A phenylalanine on a strand near the N terminus lay at the heart of the site, with a helix alongside. The target was a thioesterase domain-containing protein from Brevundimonas, and the binder was a nanobody. All structures and binding outcomes described here were predicted by computation, and none was measured.

Target sequence: MTTAFSHPLRVRWAEVDAQGVVFNPNYFLYADVAATEFLRALGVVQTSTPDLLESYVVDARASFRAPARFDDLLDIGVRVDRIGRSSYALRIDVMRDGAVLVEVWLTYVRAVDGASIPLSETFRLALAATTSAGESSEDGKP

Starting nanobody: DVQLVESGGGLVQPGGSLRLSCAASGRTFSTDSMGWFRQAPGKEREFIGAINWSNSSKMYALSEYGRFTISRDNSKNTLYLQMNSLRPEDTAVYYCAASRAVYLTRPDQGDYWGQGTLVTVSS

This is the structural model for those sequences.
Amino acid sequence: MTTAFSHPLRVRWAEVDAQGVVFNPNYFLYADVAATEFLRALGVVQTSTPDLLESYVVDARASFRAPARFDDLLDIGVRVDRIGRSSYALRIDVMRDGAVLVEVWLTYVRAVDGASIPLSETFRLALAATTSAGESSEDGKP
Amino acid sequence: DVQLVESGGGLVQPGGSLRLSCAASGRTFSTDSMGWFRQAPGKEREFIGAINWSNSSKMYALSEYGRFTISRDNSKNTLYLQMNSLRPEDTAVYYCAASRAVYLTRPDQGDYWGQGTLVTVSS
Repeated sequence: MTTAFSHPLRVRWAEVDAQGVVFNPNYFLYADVAATEFLRALGVVQTSTPDLLESYVVDARASFRAPARFDDLLDIGVRVDRIGRSSYALRIDVMRDGAVLVEVWLTYVRAVDGASIPLSETFRLALAATTSAGESSEDGKP
Repeated sequence: DVQLVESGGGLVQPGGSLRLSCAASGRTFSTDSMGWFRQAPGKEREFIGAINWSNSSKMYALSEYGRFTISRDNSKNTLYLQMNSLRPEDTAVYYCAASRAVYLTRPDQGDYWGQGTLVTVSS
């Protein structure tokens, strides 16, 4: 079954900058909060899978289309963008009233002692079950 | 004991909208999730969407994404389903369910069920 996920988040006073809008780095915090709740929804957090504690962000990008302001109620959508051998990418859309304000891309790699290792089968299947995005490949990828 | 009562079903034209309500009594808000399912004649009960009651995260079946919205009213112990752009294939009995599971996405996770409300989409 393919699903769409979102997490609500209200902008708090401490997150607004001198220009009256959310200070741009805080959108990565919002993305991380929503990504964690996404993984919780997949049962990953409850099972304490090694993948969660062994994954590190290796790339993060954001596109800022419009600002959020104090007390806005945001809907933060999370979907799987790509599943690789040792990596996965999430696309996170920070929205207000159905309009995308900020697009965030996060890429994670599972690594132990500085070396990348394959995603566990359980984790890979959990991610794959939520998406129509491109397939992971077990062959031909580093 | 938890009881769930759906309402708001009825006849609606294609392209129309309808809002379903699920009134909960008992300790529904002590469960971790609530959600909506539907069952068309001759088909299995299918997932529409669910909300985690503690953090208000939502999950939708992708086929309904964008057209259907789940919301809740904490003051009234009520779950809502807003359905827009309705099509004849949306004709079904719509059920509310509550679960001790963190996310309710399958019928076997439903611990408490309502009686259902019929939605008919017909030109």

Numbering is sequential along each chain and follows no antibody scheme. In the starting design, the first incumbent, binder Lys58, Tyr60 and Leu62 paired backbone to backbone with target Ser6, Ala4 and Thr2. In CDR2, Ser57 lay against the phenylalanine, Phe5, and hydrogen-bonded to target His7. In CDR3, Tyr103 met the target helix at Ala41.

## Tyr103 to Ile

When the binder took on Tyr103 to Ile, its predicted engagement was preserved. Isoleucine exchanged the tyrosine's contact with target Ala41 for Leu42 and Gly43, while binder Met59 gained target Phe5. The trade appeared even, and the incumbent stayed.

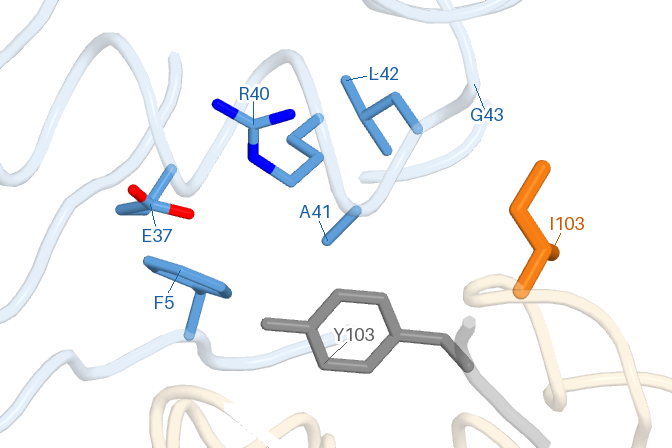
Tyr103 to Ile, with the old side chain gray, the new one orange, and target residues including Ala41, Leu42 and Gly43 blue. Dashes in these pictures mark polar contacts in a single prediction; some don't hold up in repeat predictions, and the text doesn't count them.

## Ser56 to Val

In the model, Ser56 to Val rendered the binder far less sticky toward the target. Serine had rested against target Pro8, whereas the variant had no reliable bound arrangement. A branched, nonpolar side chain may have fitted poorly in this part of CDR2.

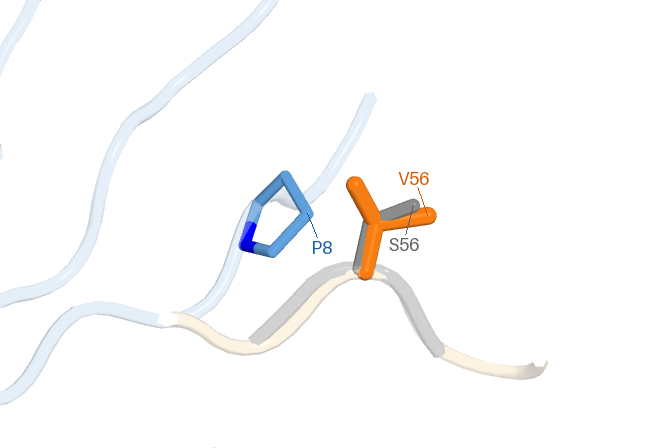
Ser56 to Val beside target Pro8.

## Val102 to Met

After Val102 to Met, the binder was predicted to bind tighter. Valine in CDR3 had only grazed target Gln46, but methionine lay against Arg40, plausibly because a longer, flexible chain could reach the helix. Binder Met59 gained target Phe5, although it and Leu62 lost target Thr3. This variant became the incumbent.

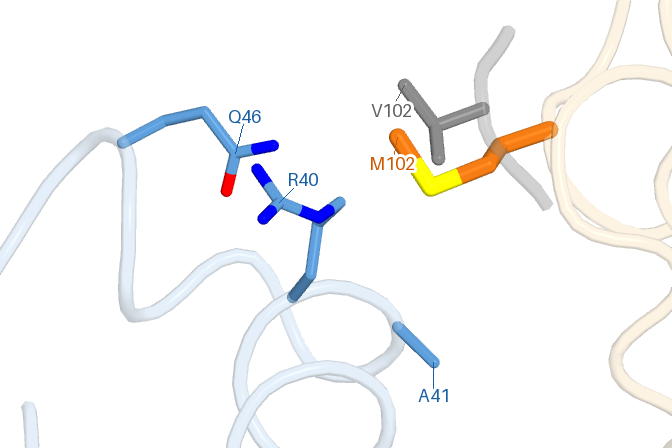
Val102 to Met with target Arg40, Ala41 and Gln46.

## Ser56 to Val alongside Met102

Introduced into the new incumbent, Ser56 to Val severely compromised the computed affinity. Where serine had met target Pro8, there was again no dependable placement. The change in CDR3 had evidently not made valine tolerable.

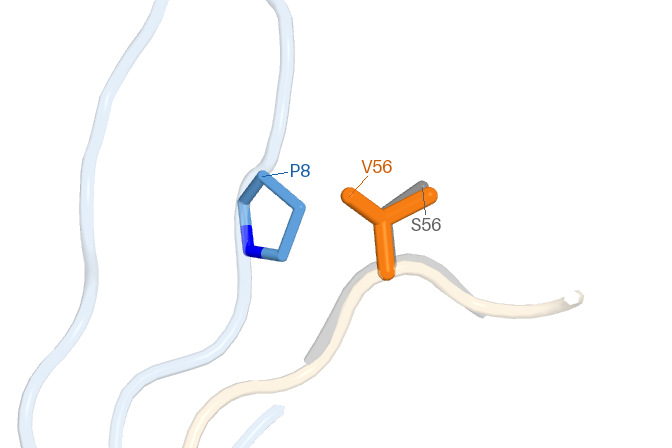
Ser56 to Val near target Pro8.

## Met59 to Tyr

With Met59 to Tyr, the binder's expected engagement was greatly impaired. This CDR2 methionine had lain against target Phe5, and the variant could not be placed with confidence. A rigid ring probably could not adapt to the surface as methionine did.

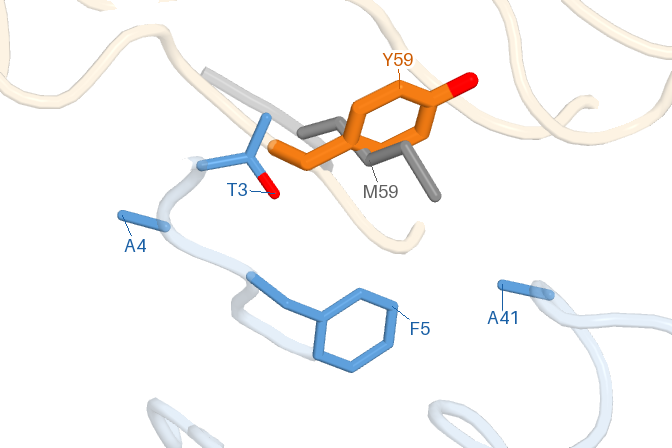
Met59 to Tyr with target Thr3, Ala4, Phe5 and Ala41.

## Ser57 to Leu and Lys58 to Asn

Together, Ser57 to Leu and Lys58 to Asn made the modelled binder much less sticky. Serine had engaged target Phe5 and His7, while lysine had paired with target Ser6 and formed a salt bridge to Asp75. No convincing complex remained. The missing hydroxyl, added bulk or lost charge could each have contributed.

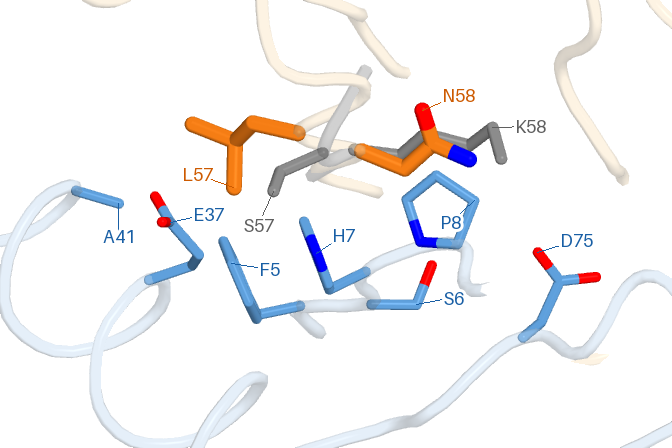
Ser57 to Leu and Lys58 to Asn, laid onto the earlier pose, with target Phe5, Ser6, His7 and Asp75.

## Ser57 to Ala and Tyr103 to Phe

After Ser57 to Ala and Tyr103 to Phe, predicted binding was far looser. Each substitution removed a hydroxyl, from residues facing target His7 and Ala41 respectively, and the binder's position became uncertain. Loss of the hydrogen bond to His7 was a plausible cause, but neither substitution was tested alone.

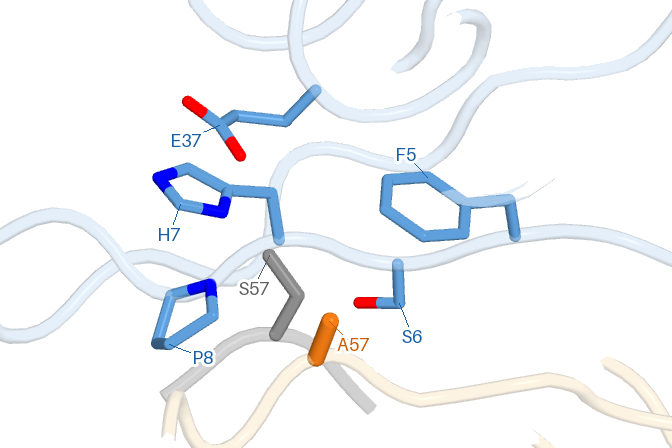
Ser57 to Ala with target Phe5, Ser6 and His7.

## Lys58 to His

Introduced alone, Lys58 to His gave a sharply reduced predicted affinity. Lysine had held target Ser6 through its backbone and Asp75 through its charge, and the variant yielded no trustworthy pose. The shorter, mostly neutral ring may have forfeited the salt bridge or disturbed the strand pairing.

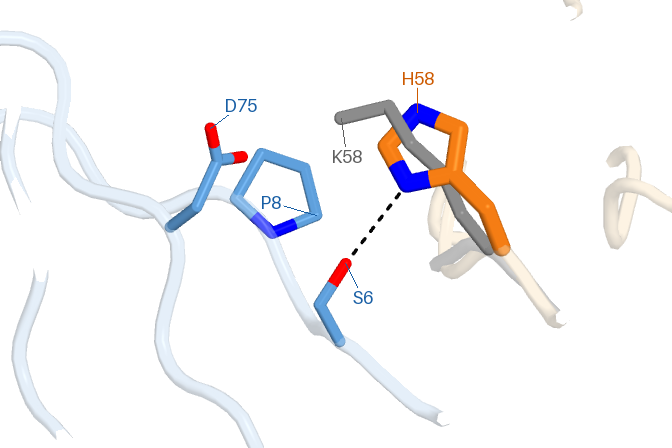
Lys58 to His with target Ser6, Pro8 and Asp75.

## Asn55 to Ser and Leu104 to Pro

When the binder took on Asn55 to Ser and Leu104 to Pro, its computed engagement was enhanced. In CDR2, asparagine's hydrogen bond to target Glu37 gave way to glancing contacts with His7, Pro8 and Glu37. Neither residue at CDR3 position 104 touched the target steadily. Binder Met59 and Leu62 regained target Thr3, while Met59 lost Phe5.

These contacts did not explain the gain, though proline may have stiffened the loop. Both substitutions were carried forward.

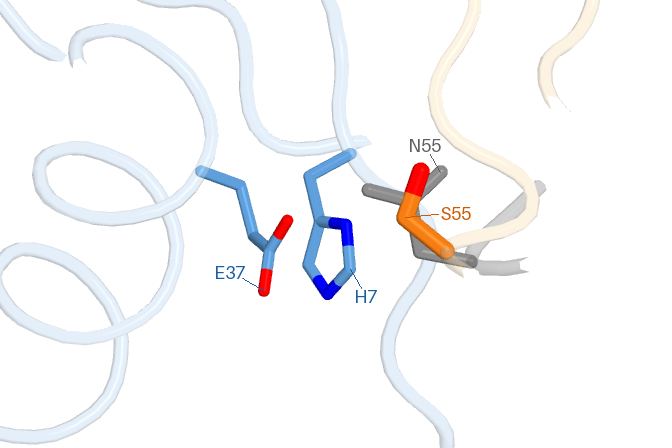
Asn55 to Ser with target His7 and Glu37.

## Ser57 to Glu

In the model, Ser57 to Glu left the binder far less sticky. Serine had fitted against target Phe5 and His7, but the variant found no credible placement. Glutamate was probably too large, and nearby target Glu37 may have repelled it.

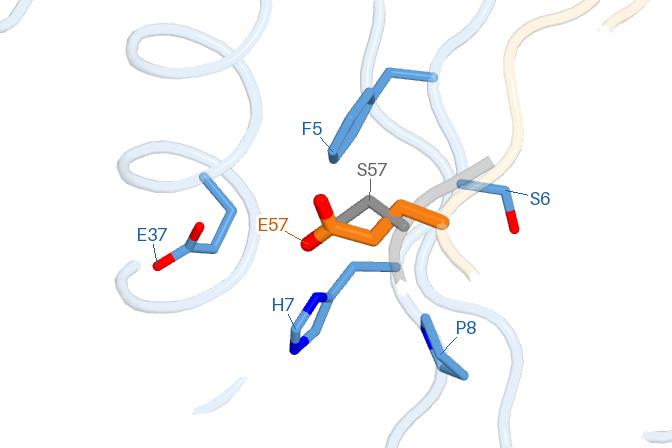
Ser57 to Glu with target Phe5, His7 and Glu37.

## Lys58 to Met and Tyr103 to Leu

After Lys58 to Met and Tyr103 to Leu, the binder was expected to bind about as before. Methionine kept the backbone bond to target Ser6, and leucine kept contact with target Ala41 while adding a backbone bond to it. Binder Phe47, Met59 and Leu62 gained contacts along the target strand without net benefit, so the incumbent stayed.

That incumbent already lacked the salt bridge to target Asp75. In this setting, a flexible chain that preserved backbone pairing seemed sufficient at position 58.

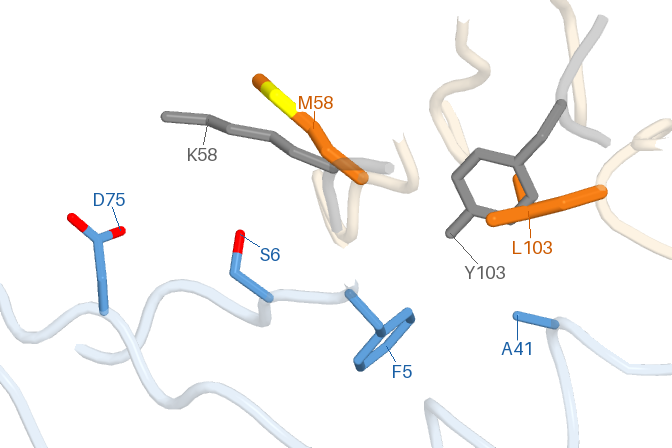
Lys58 to Met and Tyr103 to Leu with target Phe5, Ser6, Ala41 and Asp75.

## Thr105 to Asn

Introduced into CDR3, Thr105 to Asn improved the predicted affinity. Threonine had merely brushed target Met1, whereas asparagine settled against Ala129 in a helix near the C terminus. Binder Met59 gained target Phe5 and Phe38, and binder Leu62 gained Ala4, although Tyr103 left target Ala41. The benefit may therefore have come from better seating across the interface. This variant became the incumbent.

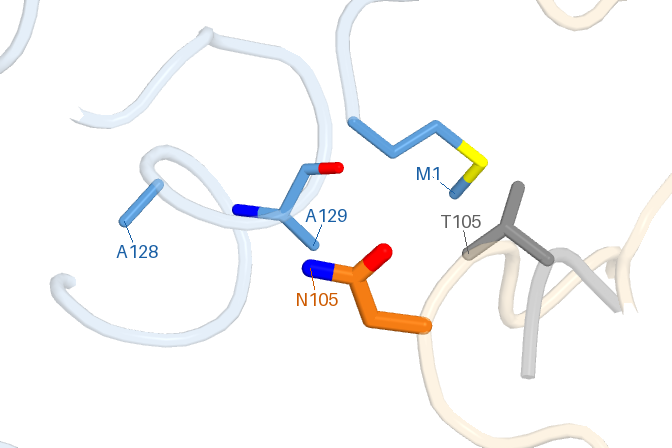
Thr105 to Asn, with the old binder laid onto the new pose, beside target Met1, Ala128 and Ala129.

## Met59 to Tyr and Met102 to Pro

With Met59 to Tyr and Met102 to Pro, modelled engagement was severely impaired. Tyrosine hydrogen-bonded to target Thr3 and kept Phe5 but lost Phe38. Methionine at 102 had by now formed a backbone bond with target Ala41, whereas proline, which lacks an amide hydrogen and constrains the chain, made no lasting contact.

The binder shifted. Its Tyr103 regained Ala41, but Arg100 lost a hydrogen bond to target Gln46, and Pro104 and Asn105 left target Leu42 and Ala129. Either substitution could have contributed.

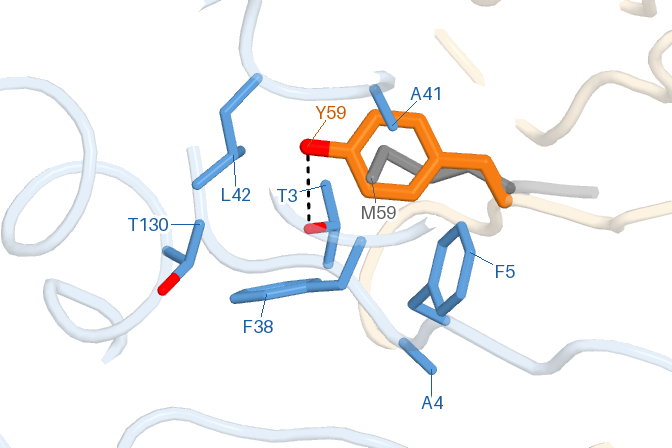
Met59 to Tyr with target Thr3, Phe5 and Phe38.

## Asn105 to Trp

In the prediction, Asn105 to Trp rendered the binder less sticky. Tryptophan retained target Ala129, added Met1 and Leu42, and hydrogen-bonded to the backbone of Ala41, which binder Tyr103 also touched again. However, binder Arg100 and Met102 lost their hydrogen bonds to target Gln46 and Ala41, and Pro104 lost target Leu42. The large ring apparently made its contacts at its neighbours' expense.

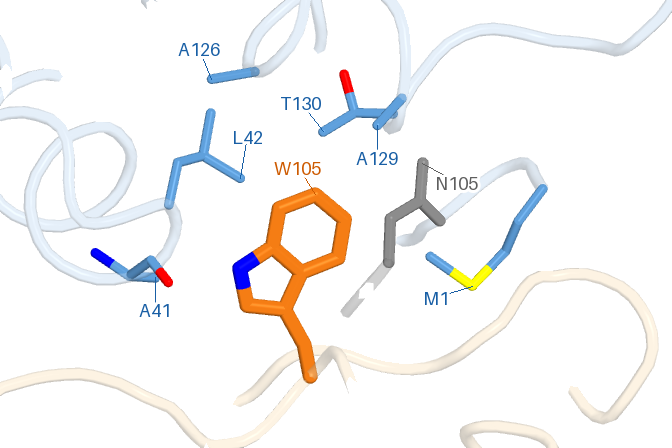
Asn105 to Trp, with the old binder laid onto the new pose, beside target Met1, Ala41, Leu42 and Ala129.

## Ser57 to Arg

After Ser57 to Arg, the binder was predicted to bind far more loosely. No reliable arrangement replaced serine's fit against target Phe5 and His7. Since both charges had now fared badly, excess size or the missing hydroxyl seemed a likelier cause than charge.

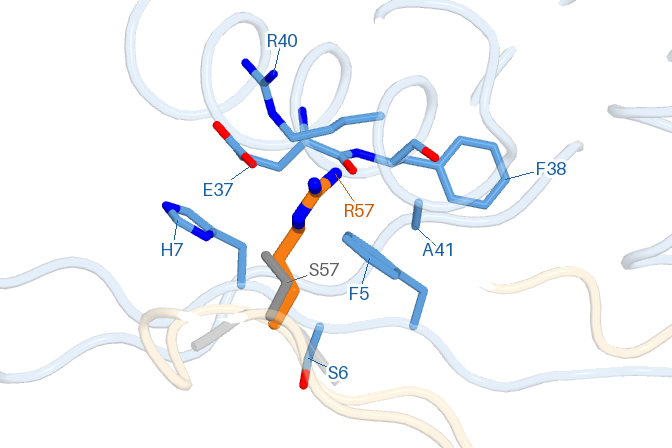
Ser57 to Arg, laid onto the earlier pose, with target Phe5, His7 and Glu37.

## Ser55 to Thr and Met59 to Tyr

Introduced together, Ser55 to Thr and Met59 to Tyr greatly compromised the computed affinity. Serine had only skimmed target His7, Pro8 and Glu37, while methionine had nestled among Thr3, Phe5 and Phe38. The variant's bound position was uncertain. Tyrosine was the likelier cause, having been harmful alone, though threonine could not be excluded.

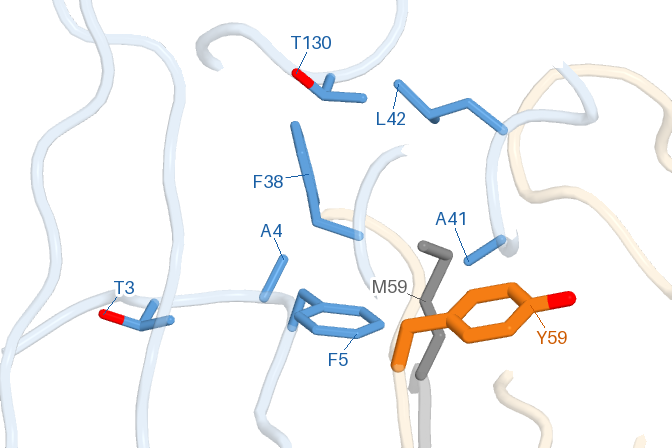
Met59 to Tyr among target Thr3, Phe5, Phe38 and Leu42.

## What the predictions favored

The best design carried Asn55 to Ser, Val102 to Met, Leu104 to Pro and Thr105 to Asn. Its predicted binding was far better than that of the start, and its interface was modelled with confidence.

Final nanobody: DVQLVESGGGLVQPGGSLRLSCAASGRTFSTDSMGWFRQAPGKEREFIGAINWSSSSKMYALSEYGRFTISRDNSKNTLYLQMNSLRPEDTAVYYCAASRAMYPNRPDQGDYWGQGTLVTVSS

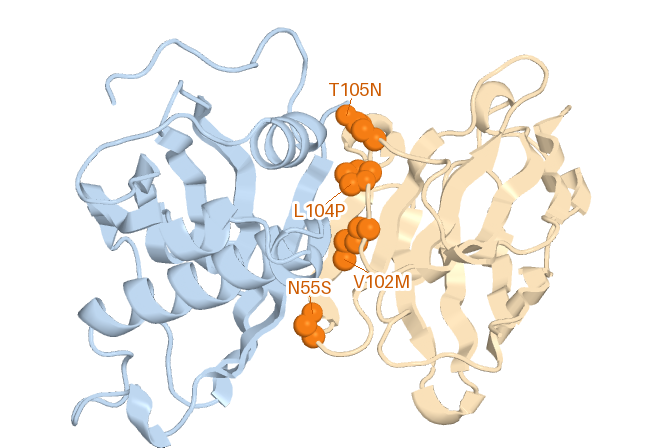
The final complex, with the target pale blue, the binder pale orange, and side chains that differ from the start as orange spheres.

The predictions favored a binder that paired with the target's N-terminal segment through the backbones of positions 58, 60 and 62, supported by framework Phe47 and Tyr65 against target Met1 and Ala4. They favored small serines at 56 and 57, facing target Pro8, Phe5 and His7, and a flexible methionine at 59 against target Thr3, Phe5 and Phe38. Position 58 accepted lysine or, in a paired substitution, methionine.

In CDR3, the preferred arrangement set Arg100 against target Gln46, a flexible Met102 against Ala41, Pro104 against Leu42 and a modestly sized Asn105 against Ala129. Position 103 tolerated aliphatic replacements. The predictions disfavored valine at 56, every variant that replaced Ser57, and the aromatic rings tried at 58, 59 and 105, even where a ring added contacts of its own.